# Reshaping a Minibinder Against a Comamonadaceae Toxin

The target is the cytotoxic translational repressor of a toxin-antitoxin stability system from Comamonadaceae.

Target sequence: MAGGFRVVGRTDRFKKDFARLDAQQQQAVLECIRDLALNPIPTVRRYHCVSNKRPKVYSLDVFPNHSYKMTIQIEGSDVTLRRVGTHKSIDGNP

Starting binder, 65 residues: MDEEIEEELRKLTPENLKRALKIIAILAELFEDFQGADSPSVLERFLRILRRLVEEFRREEEEEE

Structure prediction before any mutation:
């Protein structure tokens, strides 16, 4: 069941990542965060697990062309925004 | 804050109101770092995101009834 999450915070890294983005990227990230709260999350976000360790980490696409990703860590229904950046950067260190 | 957004928030269940306010707080915090945040058009796009968020919570509640 992918959606209806309770977004409870963001990491300091996420805030720094967000601040470095340009305005168009920042706008897309805000829309991605909005979509994270929906039930279900829109399929275009390609929500999926990228780390099954502690904490479990999931990824969403920020743009339809898959160039940028946002990661979250999950505990039950509680979500913390973890990182955002290019797919290469995120895939190497989610 | 936009009076329309506040009015729609008041219609949510207490649980969904809490969820929406938490996300809005996070979005507002991130908006402090938004490039061009003092632009009227940037602010309007931000408010549009908040309106869409609240509208979606309202639709979800109607479907769960």

The binder's second and third helices and their connecting loop face a largely helical site. There the target offers nonpolar side chains, including Phe18, Leu30 and Ile33, alongside the charged Arg6, Arg10, Glu31 and Arg34. Every structure and outcome here is predicted, with no binding measured.

Each mutant is made from and compared with the incumbent, the best design so far. Mutated residues always belong to the binder, and their contact partners to the target.

## E29Y/F34G

Glu29, in the second helix, forms a salt bridge with target Arg10, while Phe34, in the loop, lies against Ala23, Gln26, Gln27 and Leu30. The predicted outcome is a large loss of affinity, and the starting design stays. No reliable pose emerges, so the cause is uncertain: the lost charge pair and a more flexible loop are both candidates.

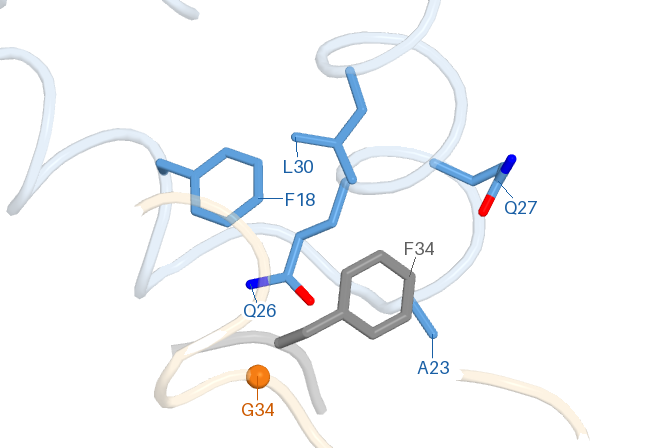
F34G overlaid on the earlier pose near target Phe18, Gln26 and Leu30, with the old side chain gray, the new orange and target residues blue. The close-ups each come from a single predicted structure, whose polar contacts are dashed; some don't hold up in repeat predictions, and the text doesn't count them.

## R45Q/E56R

In the third helix, Arg45 rests against target Gln27 and Glu56 against Leu38. The modelled mutant looks like a long step backward and is dropped. It cannot be placed with confidence, leaving no contacts to explain the result.

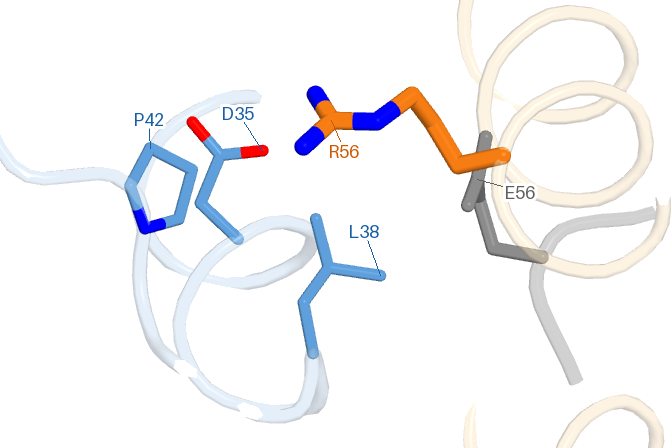
E56R with target Asp35, Leu38 and Pro42.

## L27F/E56K

Leu27, in the second helix, meets target Leu30 and Ile33, and Glu56 meets Leu38. With these mutations, the binder is expected to bind less avidly, so the incumbent stands. Both replacements keep their partners, but binder Ile26 loses target Val8. The bulkier ring may shift the helix.

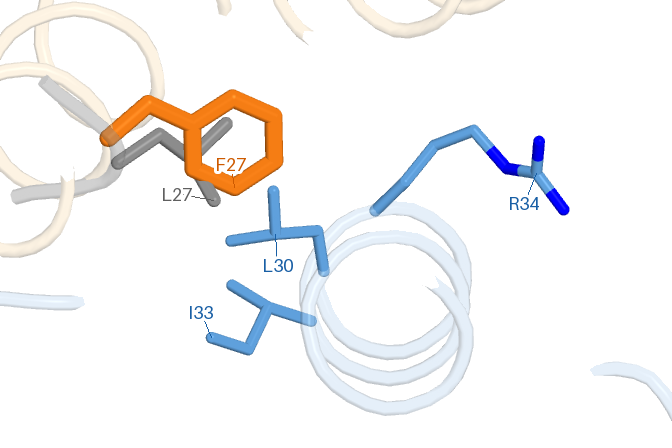
L27F with target Leu30, Ile33 and Arg34.

## F34S/R52S

Phe34 covers the target's surface around Gln26, and Arg52, in the third helix, sits near the like charge of Arg34. The prediction is a gain of affinity, and this mutant becomes the incumbent. Ser52 hydrogen-bonds to Arg34, while Ser34 makes no lasting contact. Replacing repulsion with a hydrogen bond plausibly helps, although the two mutations cannot be separated.

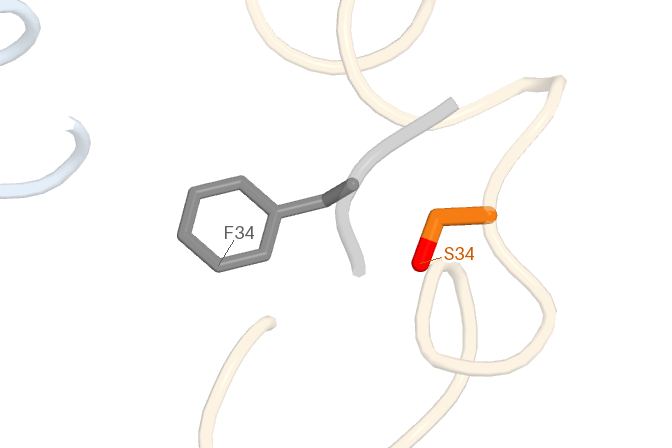
F34S, with the old binder overlaid on the new pose and no target residue near enough to draw.

## I49L/L53F

In the third helix, Ile49 touches target Leu30, Glu31 and Arg34, and Leu53 touches Arg34. This mutant looks far weaker in the model and is discarded. Leu49 loses Glu31, and Phe53 reaches Ala37 as binder Phe57 leaves it. Both replacements are hydrophobic, which suggests that shape matters here too.

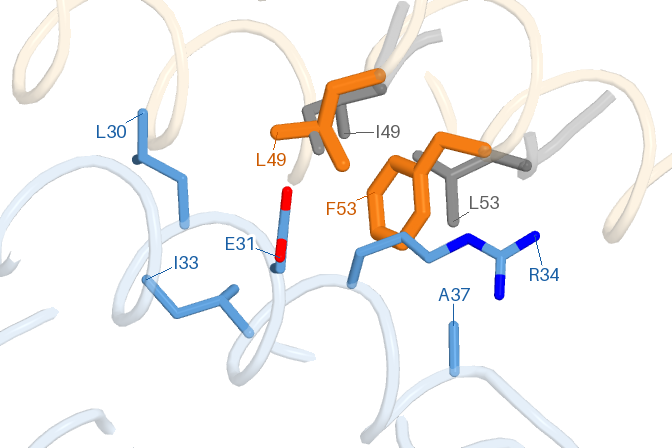
I49L/L53F with target Leu30, Glu31, Arg34 and Ala37.

## Q35K/F57L

The loop residue Gln35 has no persistent partner in the incumbent, and Phe57, in the third helix, rests on target Ala37. The binder is now predicted to bind more avidly, and both mutations are carried forward. Lys35 hydrogen-bonds to the backbone of Ala19 and Leu21, lies along Asp22, Ala23 and Gln26, and bonds to Gln26 through its own backbone. Leu57 only grazes Ala37, while binder Arg45 gains a salt bridge with target Glu31. Lysine's amino group suits exposed carbonyls, so it may anchor the loop.

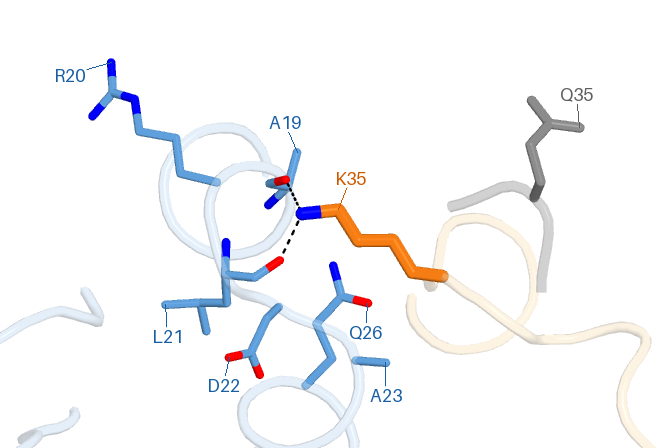
Q35K near target Ala19, Leu21 and Gln26, with the old binder overlaid on the new pose.

## F31L/L57E

Phe31, in the second helix, contacts target Leu30, and Leu57 brushes Ala37. For this pair, the computed outcome is a large loss of affinity, and neither is kept. Leu31 scarcely reaches Phe18 and Leu30, and Glu57 finds no partner. Binder Ile23 and Leu27 also lose contacts, suggesting a loosening along the helix.

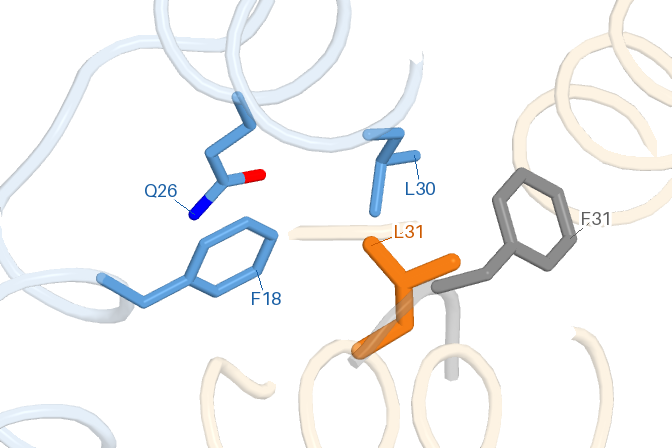
F31L with target Phe18, Gln26 and Leu30.

## R19K/F31L

Arg19, in the second helix, hydrogen-bonds to the backbone of target Gly4 and Ala37 and leans on Arg6; Phe31 touches Leu30. The prediction looks like a step backward, leaving the incumbent in place. Leu31 contacts Phe18 and Leu30, while Lys19 keeps Gly4 and Arg6 but loses Ala37. Arginine's branched tip probably bridges separate carbonyls better, though F31L, shared with the previous mutant, may contribute.

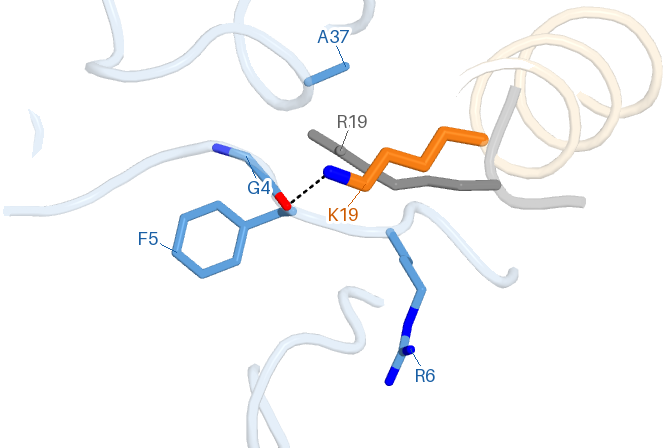
R19K with target Gly4, Arg6 and Ala37.

## L30F/S52Q

Binder Leu30, in the second helix, nestles among target Phe14, Phe18 and Leu30, and Ser52 hydrogen-bonds to Arg34. With L30F/S52Q, the modelled binder holds less tightly and is set aside. Gln52 keeps the hydrogen bond, and Phe30 adds Arg10, Ile33 and Leu81. However, binder Arg19 loses its bond to Gly4 and Asp33 its salt bridge to Lys15. The ring may make room for itself at their expense.

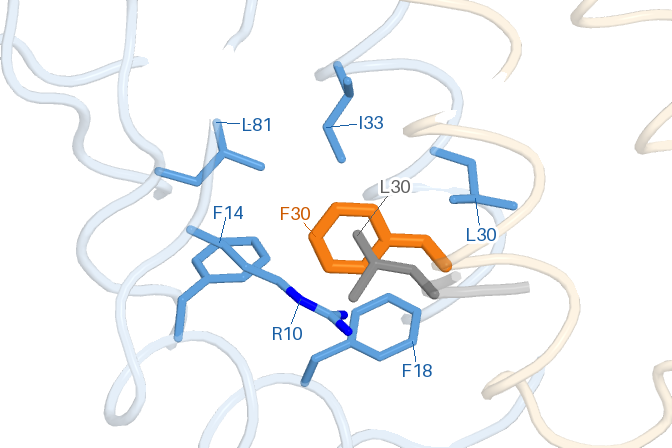
L30F with target Phe14, Phe18, Leu30 and Leu81.

## L27G/L53K

Leu27 lies against target Leu30 and Ile33, and Leu53 against Arg34. The predicted outcome is a severe loss of affinity, so the incumbent remains. No dependable pose is found. Glycine removes a hydrophobic side chain and tends to destabilize helices, while lysine would bring positive charge toward Arg34; either could be responsible.

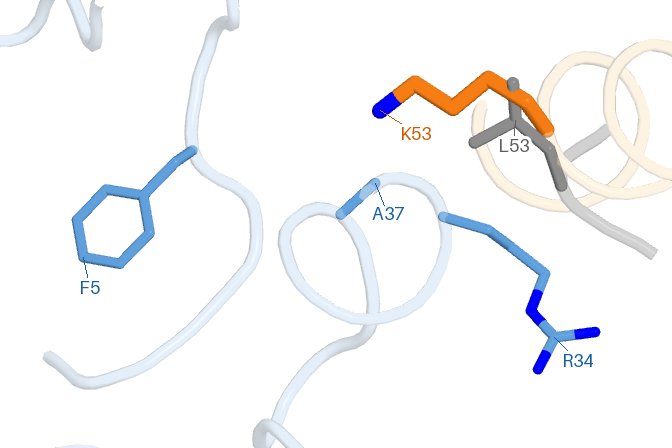
L53K with target Phe5, Arg34 and Ala37.

## E29D/E56D

Glu29 pairs with target Arg10, and Glu56 touches Leu38. This mutant looks like a setback in the model and is not adopted. Asp29 forms salt bridges with Arg10 and Lys15, and Asp56 retains Leu38, although binder Ser34 loses Phe18 and Gln26. The contacts explain little; aspartate's poorer helix propensity may matter.

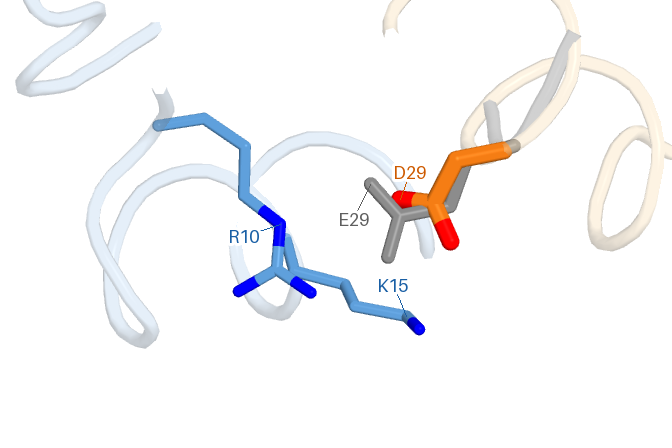
E29D with target Arg10 and Lys15.

## K22F/S52E

Lys22, in the second helix, skims target Val7 and Val8, and Ser52 bonds to Arg34. The binder is expected to bind less avidly with these mutations, and both are dropped. Phe22 rests on Arg6 and Glu52 forms a salt bridge with Arg34, but binder Ile26 loses Val8 and Asp33 loses Lys15. The new charge pair apparently cannot offset the other changes.

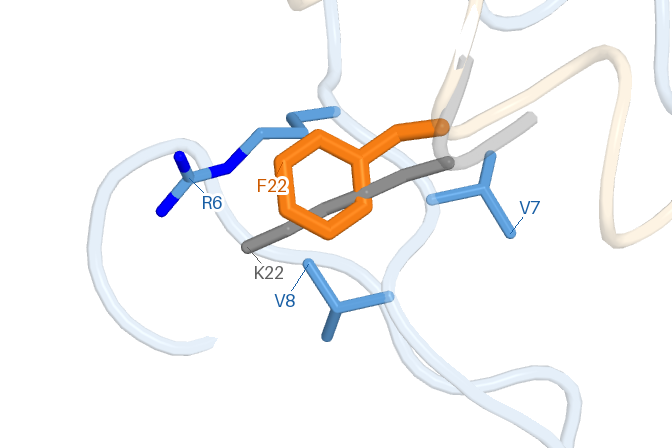
K22F with target Arg6, Val7 and Val8.

## K18D/I26M

In the second helix, Lys18 has no regular partner, and Ile26 lies along target Val7, Val8 and Gly9. The computed outcome is a gain of affinity, making this the new incumbent. Asp18 forms a salt bridge with Arg6. Met26 gives up Val8 but reaches Arg10 and Leu81. Charge complementarity and a longer, flexible hydrophobic side chain may both contribute.

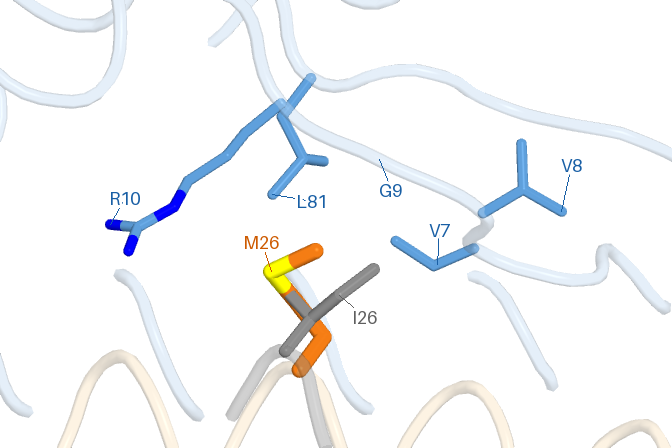
I26M with target Val7, Gly9, Arg10 and Leu81.

## L27W/E29F

Leu27 contacts target Leu30 and Ile33, and Glu29 pairs with Arg10. The modelled mutant looks like a step backward and is rejected. Trp27 trades Ile33 for Arg34, and Phe29 forfeits the salt bridge, merely brushing Lys15. Together with the earlier mutants, this suggests that aromatic rings suit neither position.

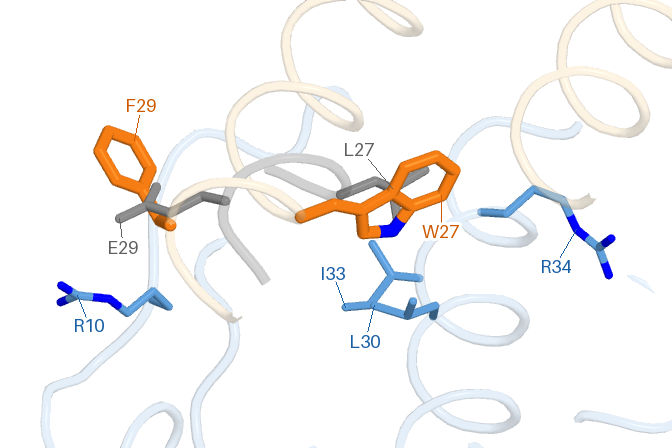
L27W/E29F with target Arg10, Leu30, Ile33 and Arg34.

## R19T/F46T

Arg19 bonds to the backbone of target Gly4 and touches Phe5, Arg6 and Ala37; Phe46, in the third helix, meets Leu30. With both threonines, predicted binding is far less avid, and the incumbent holds. Thr19 retains only Ala37, and Thr46 loses touch with the target. Threonine is probably too short for either role.

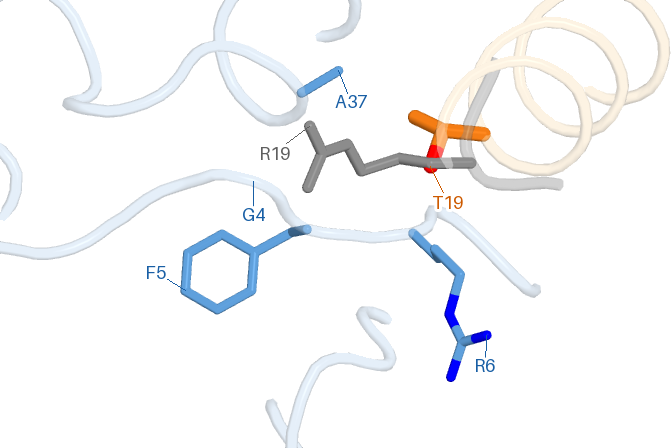
R19T with target Gly4, Phe5, Arg6 and Ala37.

## D18G/K35Y

Asp18 pairs with target Arg6, and Lys35 bonds to the backbone of Ala19 and Leu21. The prediction is a large loss of affinity, so neither mutation survives. Gly18 has no partner, and Tyr35 keeps only Ala23 and the backbone bond to Gln26. Losing polar anchors at opposite ends of the helix is the likely cause.

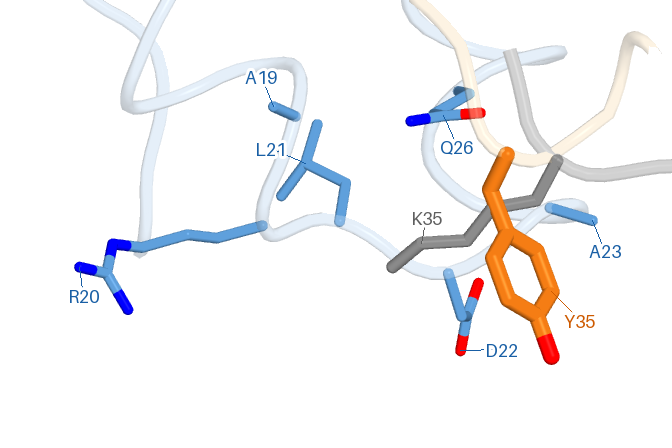
K35Y with target Ala19, Leu21, Ala23 and Gln26.

## I23Y/E56K

Ile23, in the second helix, touches target Val7 and Ala37, and Glu56 touches Leu38. In the model this mutant looks like a wash, and the incumbent is retained. Tyr23 hydrogen-bonds to the backbone of Phe5, Leu36 and Ala37 and reaches Ile33. Lys56 keeps Leu38 but approaches the like charge of Arg34, and binder Asp33 loses its salt bridge to Arg10. Gains and losses may cancel.

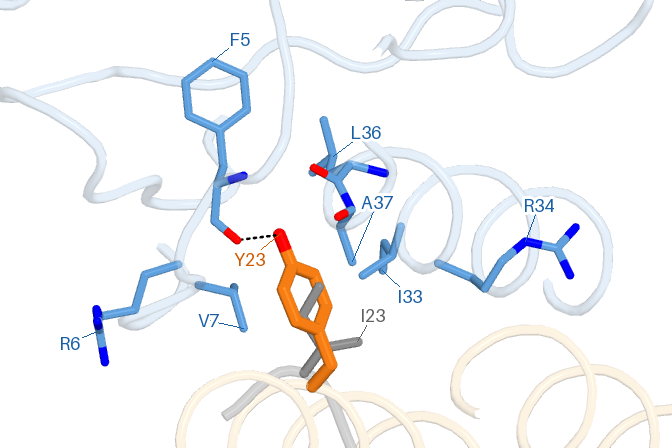
I23Y with target Phe5, Val7, Leu36 and Ala37.

## R45L/S52W

Arg45 hydrogen-bonds to target Gln24, lies along Gln27 and pairs with Glu31, while Ser52 bonds to Arg34. The binder is expected to bind far less avidly with these mutations, which are discarded. Leu45 offers only nonpolar contact with Leu30 and Glu31, and Trp52 has no stable partner. Hydrophobic bulk appears a poor substitute for these polar interactions.

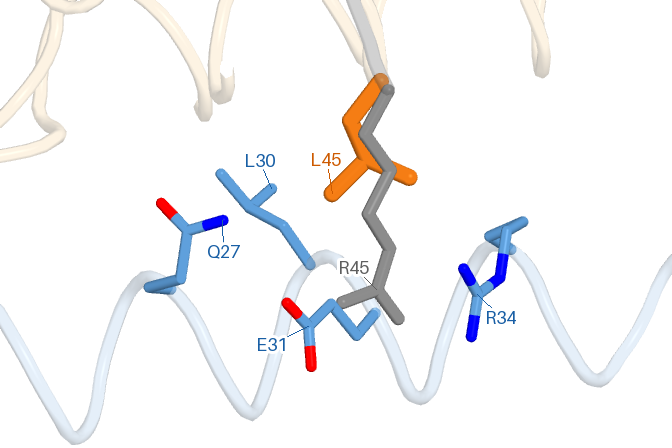
R45L near target Gln27, Leu30 and Glu31, with the old binder overlaid on the new pose.

## The final design

The best design carries K18D, I26M, F34S, Q35K, R52S and F57L. It is predicted to bind far better than the start, with a confidently modelled interface.

Final sequence: MDEEIEEELRKLTPENLDRALKIIAMLAELFEDSKGADSPSVLERFLRILRSLVEELRREEEEEE

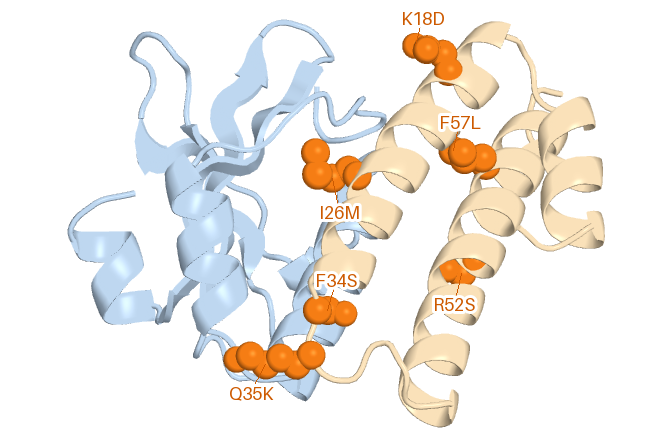
The final complex, target pale blue and binder pale orange, with side chains that differ from the start as orange spheres.

## What this target wants from a binder

The predictions favor a closely fitted hydrophobic center. Binder Leu27, Leu30, Phe31, Phe46 and Ile49 gather around target Leu30, with Ile23 against Val7 and Ala37, a flexible Met26 reaching Leu81, and Leu53 lying along Arg34.

Around this center they favor matched polar groups: acids at binder positions 18, 29 and 33 for target Arg6 and Arg10, arginine at 45 for Glu31, and serine at 52 for Arg34. Long, basic Arg19 and Lys35 supply hydrogen bonds to the target's backbone.

The predictions disfavor aromatic rings at binder positions 27, 29, 30 and 53, glycine in the second helix, positive charge near target Arg34, and removal of the polar anchors. Because every mutation was tested in a pair, these preferences remain inferences.